A lone arginine stands among the aromatic, aliphatic and small polar side chains of this site, a stretch of strands and loops on a cohesin domain-containing protein from a Marinimicrobia bacterium. The binder was a 124-residue nanobody. All structures and binding effects were predicted by computation, with no experimental measurement behind them.

Target sequence: MKTGRYIFLSLIFLISCEEEIALPTLSLTPESLSIDIGSVGELTLQINDLEDAIFGISLRIAYDSTGVSFAGSTEFGEGYFSSSEIVTFLKDTSSAIHIATTLTSGEGVSGSGILYTLEFEGKSQGSHLVEILPNFLFFYDSSGSKITIPNLIISSATINVE

Starting nanobody: QVQLQESGGGLVQAGGSLRLSCAASEHTDSIELLGWFRQAPGKEREFVAAIGWYDDDTYYADSVKGRFTISRDNAKRTQYLQMSSLKPEDTAVYYCAAAHFFIPVDRAGFYDYWGQGTQVTVSS

Folding the sequences together gives this model.
């Protein structure tokens, strides 16, 4: 019977497709965070499945300053760059957080890890977007040249202040 | 496209002062760092000073600390290098620069925009 063979072969092909390489992501998690007015909550910025090695990253995260305020960071790139000496600069302009991290030596890091943990205080009731701005995201190699990351998925987050 | 133009170079006697200016043709929100480099004849281009676009943090090469001051006026899209107690060794072409990535501040390869340069000559 030829029909049973085709069904079995179709199942094998489906199993093989499940082994495809995952796309790289840069994401804020949790995607939705609930906090009370005057309380501090935490978002984690994470890279996953980056094949290209990066020596440095520069980025900007916009937030609704009428609803939340930036309260600090407890992670400054050591999670992703873990075995390497790094330098991080962070500046809050009261509407966006400007962050850059670079290795001081070596060739760069690929893979997955936590870049930053960002704390926000609730100011007013509502749903407030915290957004990774794609036009201000730069990756660099060890020569200082910009790197393009093909098919990078960027995921932002929402803080619900109750 | 951002274009940078230096001015204020010239001839000055040792011990004198000079103020360099660098004007940007347009503002871009993605600039994080402003800097000055210099190149003397037969030498490699070297870091002089840098300042953050969004803060007041300043950085200086050891050879100019205490003598040079970098500043900026964001409303005029201009950065300045005030040079005092000038020495013949400060003779060089001075280049202003700007970068999207503000670290490492002393590596020319990380600066994205450059001026054409202005000559500073310090006579003994």
């Amino acid at each position: 019977m030829k029909t049973g063979r085709y069904i079995f072969l179709s199942l094998i092909f489906l199993i093989s497709c499940e082994e495809e390489i995952a796309l790289p992501t840069l994401s804020l998690t949790p995607e939705s965070l609930s906090i009370d007015i005057g309380s501090v909550g935490e978002l984690t910025l994470q890279i996953n499945d980056l094949e290209d090695a990066i020596f440095g990253i520069s980025l900007r995260i916009a937030y609704d300053s009428t609803g939340v305020s930036f309260a600090g960071s407890t992670e400054f790139g050591e999670g992703y760059f873990s075995s390497s000496e790094i330098v991080t600069f962070l500046k809050d302009t009261s509407s966006a957080i400007h962050i850059a991290t670079t290795l001081t030596s070596g060739e760069g890091v690929s893979g997955s890890g936590i870049l930053y943990t960002l704390e926000f205080e609730g100011k007013s009731q509502g749903s407030h977007l915290v957004e990774i701005l794609p036009n201000f995201l730069f990756f660099y190699d060890s020569s200082g040249s910009k790197i393009t990351i093909p098919n990078l998925i960027i995921s932002s987050a929402t803080i619900n202040v109750e | 496209q951002v274009q940078l133009q230096e001015s204020g170079g010239g001839l000055v006697q040792a011990g004198g002062s000079l103020r360099l200016s660098c004007a940007a043709s347009e503002h871009t929100d993605s600039i994080e760092l402003l800097g000055w480099f210099r190149q003397a004849p037969g030498k490699e281009r070297e870091f002089v000073a840098a300042i953050g676009w969004y803060d007041d943090d300043t950085y200086y090469a050891d050879s100019v600390k205490g003598r040079f001051t970098i500043s900026r006026d964001n409303a005029k899209r201009t950065q300045y290098l005030q040079m005092s107690s000038l020495k013949p060794e400060d003779t060089a072409v001075y280049y202003c620069a700007a970068a999207h990535f503000f670290i490492p501040v002393d590596r020319a390869g990380f600066y994205d925009y450059w001026g054409q340069g202005t000559q500073v000559t310090v006579s003994s």

Numbering runs sequentially along each chain and follows no antibody scheme. At the start, the nanobody's CDR1 lay against the target's Arg60, His98, Phe136 and Phe138, and its CDR2 also touched His98. CDR3 spread across the strands from the target's Phe89 to Tyr140 and reached the loop bearing Ser142 and Lys146. Each variant was made from the best design so far, the incumbent, and compared with it.

The first variant, Asp29Glu + Tyr54Thr + Tyr59Arg, reduced predicted binding. In the starting nanobody, Asp29 of CDR1 had made a backbone hydrogen bond to the target's Arg60 and packed against its Phe136. In CDR2, Tyr54 had rested on the target's His98, while Tyr59 only grazed its Phe89. The variant could not be placed on the target with confidence, so there were no new contacts to read, and none of the substitutions could be blamed individually.

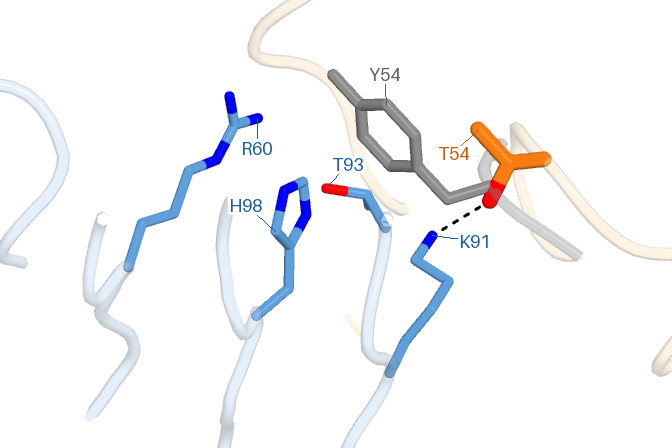
Tyr54Thr near the target's Arg60, Lys91, Thr93 and His98, with the old side chain gray, the new one orange and target residues blue. In every panel, a dashed line is a polar contact in that particular model; the text counts only contacts that most of the models share.

With His100Asp + Ile103Leu, both in CDR3, the modelled interaction got stronger. The binder's His100 had packed on the target's Phe138. Aspartate kept that contact and added packing and a salt bridge with the target's Lys146. The binder's Ile103 had touched the target's Val87 and Thr102, and leucine extended this to Thr88 and Phe89. Leucine branches farther from the backbone than isoleucine, which may have let it lie more fully across the strands. Either change could have supplied the gain, and both were carried forward in the new incumbent.

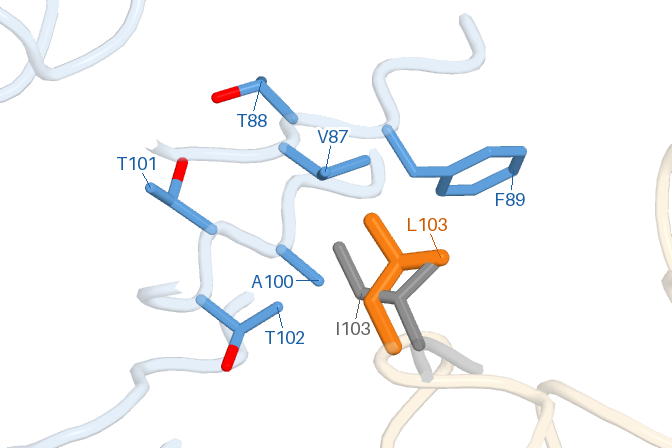
Ile103Leu with the target's Val87, Thr88, Phe89, Ala100, Thr101 and Thr102.

Glu32Tyr, in CDR1, weakened the modelled interaction. The glutamate had formed a salt bridge with the target's Arg60, besides hydrogen bonding to and packing on its His98. Tyrosine preserved both interactions with the histidine but, being neutral, could not replace the salt bridge. The binder's Leu103 also lost contact with the target's Thr102. The negative charge therefore seemed to matter here, and the glutamate stayed.

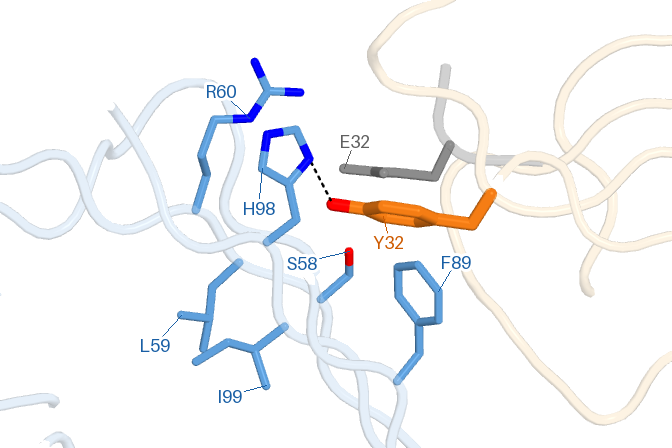
Glu32Tyr with the target's Ser58, Arg60, Phe89 and His98.

Next came Ser30Gly + Tyr54Ser, and predicted binding was sharply reduced. In the incumbent, Ser30 of CDR1 lay against the target's Phe136, and Tyr54 of CDR2 against its Thr93 and His98. The variant had no dependable docked position. Glycine removes a side chain and loosens the backbone, while serine keeps a hydroxyl without the ring, so both loops may have lost support.

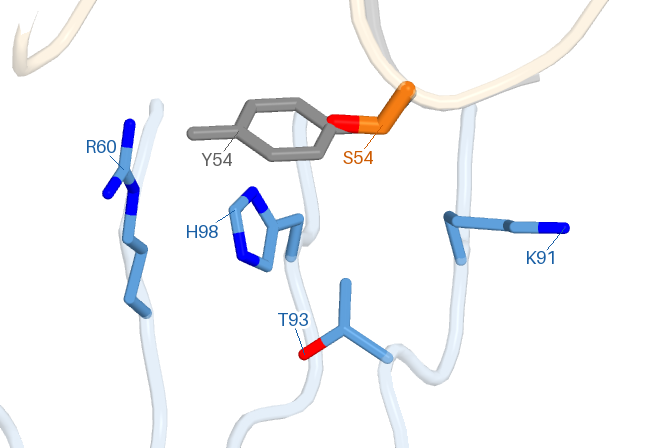
Tyr54Ser, with the variant laid onto the earlier design's pose, beside the target's Arg60, Lys91, Thr93 and His98.

Asp100Glu + Phe110Tyr, a pair of conservative CDR3 substitutions, made the modelled interaction weaker. Glutamate reproduced the aspartate's packing on the target's Phe138 and Lys146, along with the salt bridge. The binder's Phe110 had lain against the target's Phe55, Ser143 and Gly144; tyrosine retained only Gly144 and gained a hydrogen bond to the target's Thr102. Elsewhere, the binder's Phe101 left the target's Gly56, its Leu103 left Thr102, and its Arg107 lost a hydrogen bond to the backbone of Ser142. Accommodating the hydroxyl may have shifted the loop, although the longer acid could also have contributed.

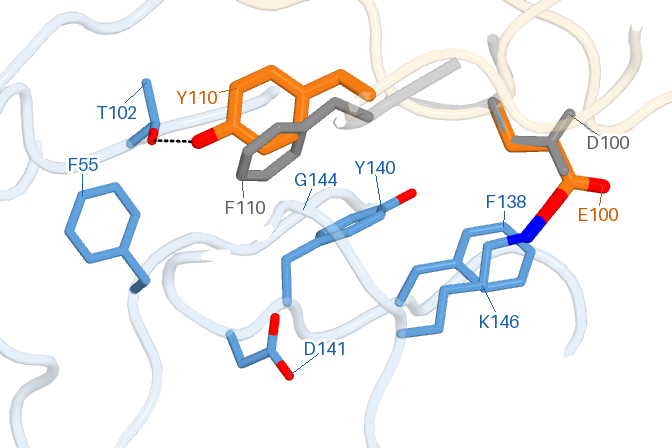
Phe110Tyr and Asp100Glu with the target's Phe55, Thr102, Phe138, Tyr140, Gly144 and Lys146.

Tyr54Ala on its own reduced predicted binding. A methyl group replaced the CDR2 ring that had covered the target's Thr93 and His98, and the complex no longer took on a reliable arrangement. This isolated a position that had earlier changed only alongside others. Together with the threonine and serine variants, it suggested that a small side chain, polar or not, could not stand in for the tyrosine.

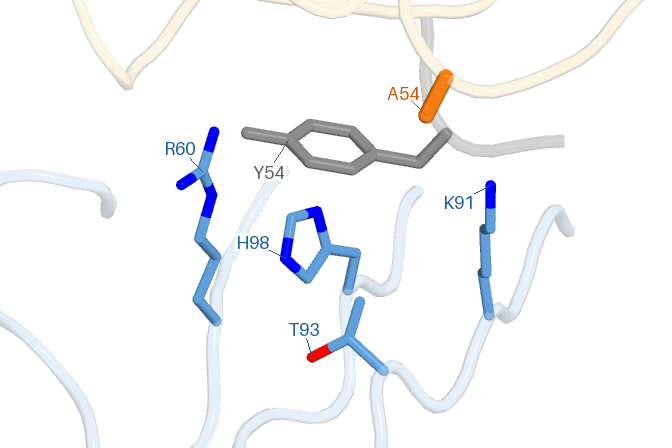
Tyr54Ala beside the target's Arg60, Lys91, Thr93 and His98.

For Leu103Ile + Phe110Leu, the modelled interaction was much weaker. The binder's Leu103 had spanned the target's Val87, Thr88, Phe89 and Thr102, and its Phe110 had lain on Phe55 and the neighbouring loop. Both replacements were hydrophobic, yet the binding mode became uncertain. Isoleucine had been compatible with a docked complex in the starting design, which cast some suspicion on the loss of the flat aromatic ring, but the two effects were not separated.

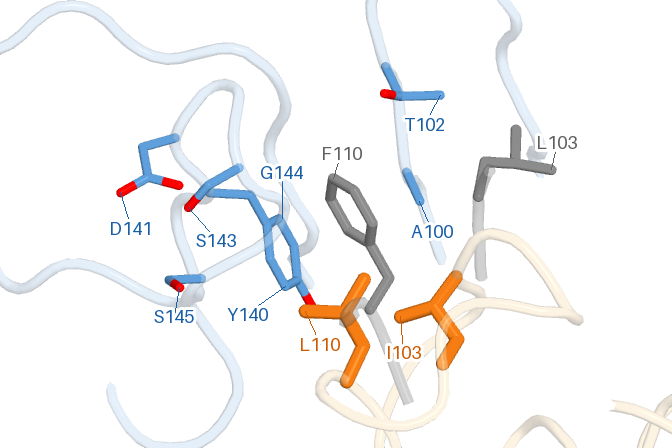
Phe110Leu and Leu103Ile with the target's Ala100, Thr102, Tyr140, Ser143 and Gly144.

Ile31Thr + Phe102Gly + Arg107Ile cut predicted binding heavily. Ile31 of CDR1 had made only glancing contact with the target's Arg60. In CDR3, Phe102 had packed on the target's Phe89, and Arg107 had hydrogen bonded to the backbone of its Ser142. No credible placement emerged. Glycine gave up the packing surface and isoleucine has no side-chain hydrogen bond donor, so there were several plausible causes.

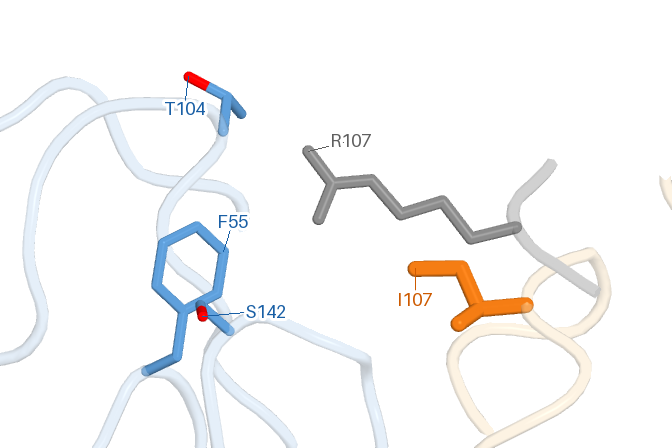
Arg107Ile near the target's Phe55, Thr104 and Ser142.

When Tyr54Ala + Arg107His was tried, predicted binding fell steeply. The variant removed the binder's ring from the target's Thr93 and His98 and shortened the side chain that had reached the backbone of Ser142, and its docking was unresolved. Tyr54Ala alone had caused a smaller drop, which suggested that Arg107 made a contribution of its own. Histidine can donate a hydrogen bond, but it lacks arginine's reach and is usually uncharged.

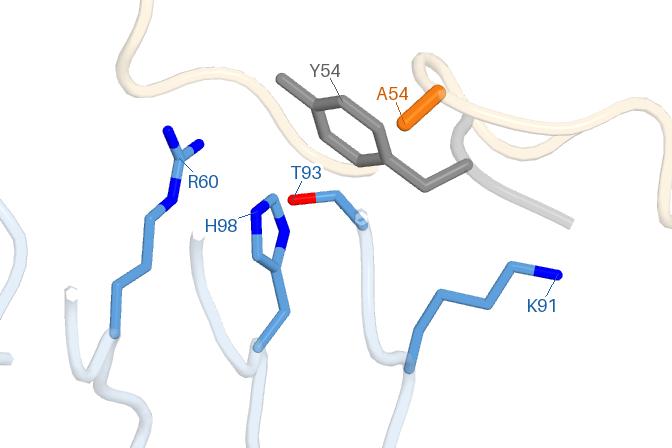
Tyr54Ala, one substitution of the pair, with the target's Arg60, Lys91, Thr93 and His98.

The single substitution Phe110Thr greatly weakened the modelled interaction. The binder's phenyl ring had packed against the target's Phe55, Ser143 and Gly144, and with threonine the nanobody found no well-defined position. A short, polar side chain probably could not cover the same surface. This was the clearest evidence for keeping phenylalanine at this CDR3 position.

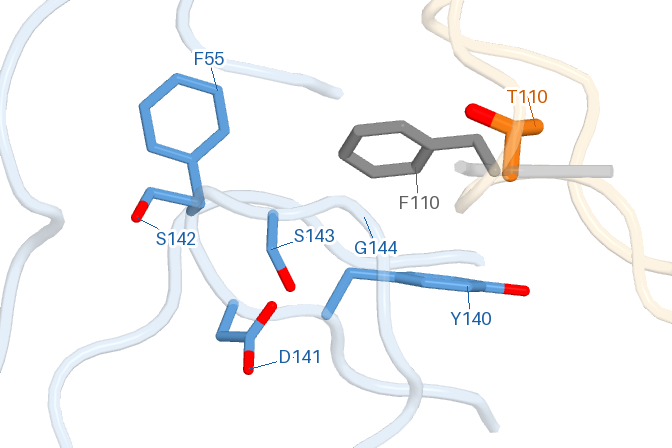
Phe110Thr with the target's Phe55, Tyr140, Ser142, Ser143 and Gly144.

Ile31Lys, in CDR1, also stood alone, and predicted binding was greatly reduced. The isoleucine had hardly touched the target's Arg60, and the variant gave no trustworthy complex, so direct contacts did not explain the size of the loss. Isoleucine may have supported the shape of the loop, or lysine may have brought an unwelcome positive charge near the arginine.

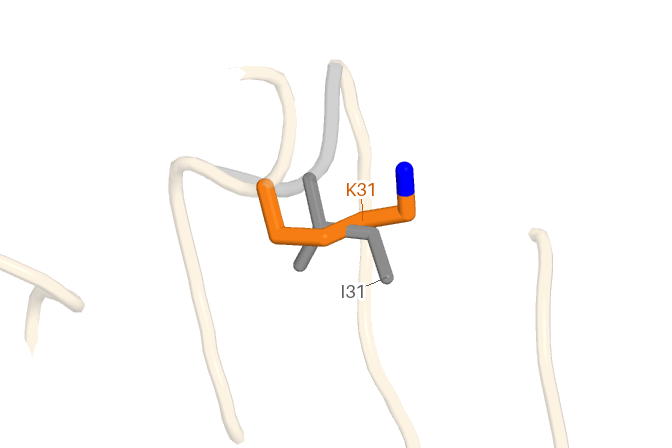
Ile31Lys, with no target residue close enough to be drawn.

Phe101Tyr left predicted binding essentially unchanged. This CDR3 phenylalanine had packed on the target's Gly56, Ile57, Ser58, Ala100, Thr102 and Tyr140, whereas tyrosine kept only Ser58 and Tyr140. The narrower footprint would have suggested a loss, so the contacts did not account for the result. The position appeared to tolerate either ring, and the incumbent retained phenylalanine.

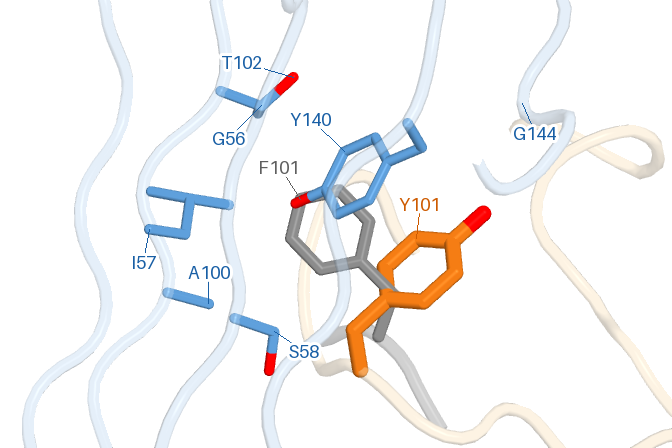
Phe101Tyr among the target's Gly56, Ile57, Ser58, Ala100, Thr102 and Tyr140.

Pro104Leu, in CDR3, improved predicted binding by a large margin. Proline had only brushed the target's Thr102, and leucine packed against it. The effects spread further: the binder's Glu32 and Asp55 each gained a salt bridge to the target's Lys91, and its Phe102 reached Ile99. Meanwhile the binder's Phe101 lost the target's Gly56 and Ile57, and its Leu103 lost Thr88. Leucine offers more outward-reaching hydrophobic surface and lifts proline's backbone constraint, which may have allowed the nanobody to settle differently. This variant became the incumbent.

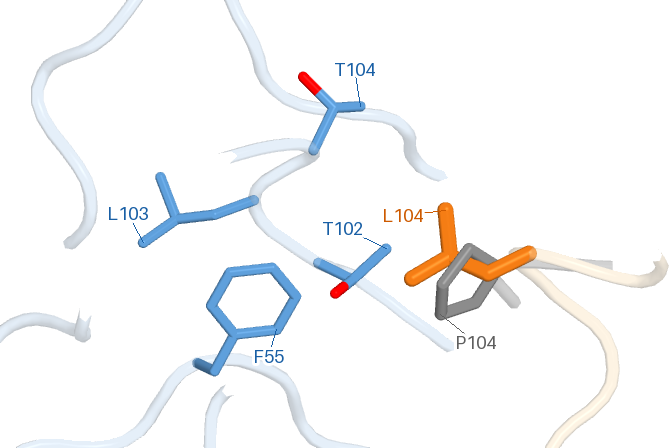
Pro104Leu beside the target's Phe55, Thr102, Leu103 and Thr104.

Leu33Val + Asp100Asn + Phe102Pro strengthened the modelled interaction. Neither leucine nor valine at CDR1 position 33 touched the target consistently. The binder's Asn100 still packed on the target's Phe138 and Lys146, with a hydrogen bond to the lysine replacing the salt bridge. The binder's Phe102 had contacted the target's Phe89, Lys91, His98, Ile99 and Ala100, of which proline kept Phe89 and Ala100. The binder's Leu103 regained the target's Thr88, but its Ser30 left Phe138 and the salt bridges to Lys91 disappeared. These mostly lost contacts did not explain the gain. Proline may have stiffened CDR3 in a suitable shape, though no substitution was tested separately. All three were carried forward.

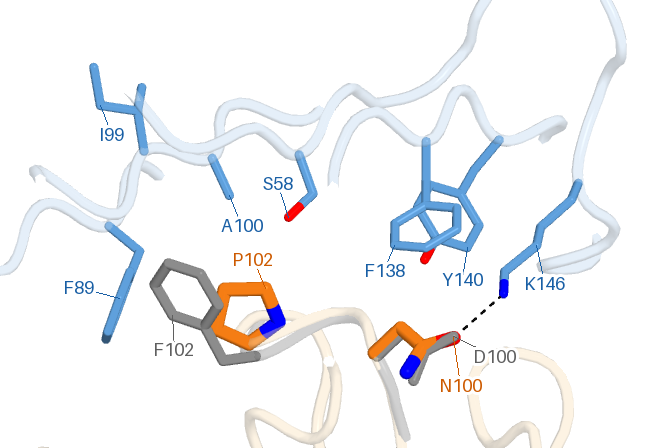
Phe102Pro and Asp100Asn with the target's Phe89, Ile99, Ala100, Phe138 and Lys146.

Under Glu32Ala + Leu104Thr + Phe110Arg, the modelled interaction became far weaker. Alanine gave up the binder's salt bridge to the target's Arg60 and hydrogen bond to His98, scarcely reaching the histidine. Threonine only skimmed the target's Thr102, where leucine had packed. Arginine kept the target's Gly144 but lost the ring's contacts with Phe55, Tyr140 and Ser143. The binder's Arg107 also lost its hydrogen bond to the target's backbone, by then at Thr104. The binder's Tyr54 gained hydrogen bonds to the target's Arg60 and His98 and packing on Lys91, evidently without making up the difference.

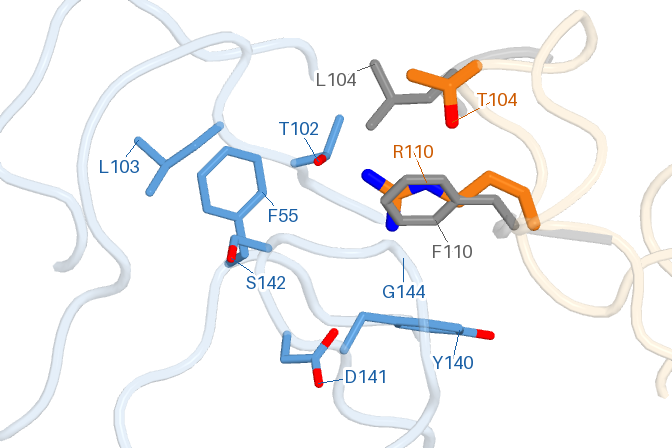
Phe110Arg and Leu104Thr with the target's Phe55, Thr102, Leu103, Tyr140 and Gly144.

The incumbent therefore stood as the best design overall, differing from the start by Leu33Val + His100Asn + Phe102Pro + Ile103Leu + Pro104Leu. Its predicted binding was greatly improved over the starting nanobody, and its interface was modelled with confidence.

Final nanobody: QVQLQESGGGLVQAGGSLRLSCAASEHTDSIEVLGWFRQAPGKEREFVAAIGWYDDDTYYADSVKGRFTISRDNAKRTQYLQMSSLKPEDTAVYYCAAANFPLLVDRAGFYDYWGQGTQVTVSS

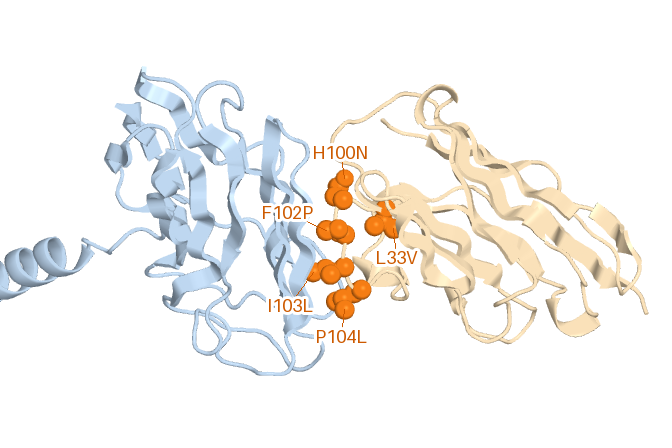
The whole final complex, with the target pale blue, the binder pale orange and the side chains that differ from the start as orange spheres.

For this target, the predictions favored a largely hydrophobic CDR3 laid across the strands, with polar contacts at the margins. The best-supported choices in the binder were leucine at 104 against the target's Thr102, phenylalanine at 110 against Phe55 and the Tyr140 to Gly144 stretch, glutamate at 32 facing Arg60 and His98, tyrosine at 54 on His98, and isoleucine at 31. Binder position 101 accepted phenylalanine or tyrosine over the target's Ser58 and Tyr140. Support for the binder's Pro102 and Leu103 near the target's Phe89, Asn100 or Asp100 facing Lys146, and Arg107 reaching the target backbone came only from combined substitutions. The binder's Asp29 and Ser30 by the target's Phe136, and its Asp112 paired with Lys146, persisted without being tested alone. The predictions disfavored shrinking the binder's Tyr54, replacing its Phe110, removing the charge at 32 and placing lysine at 31.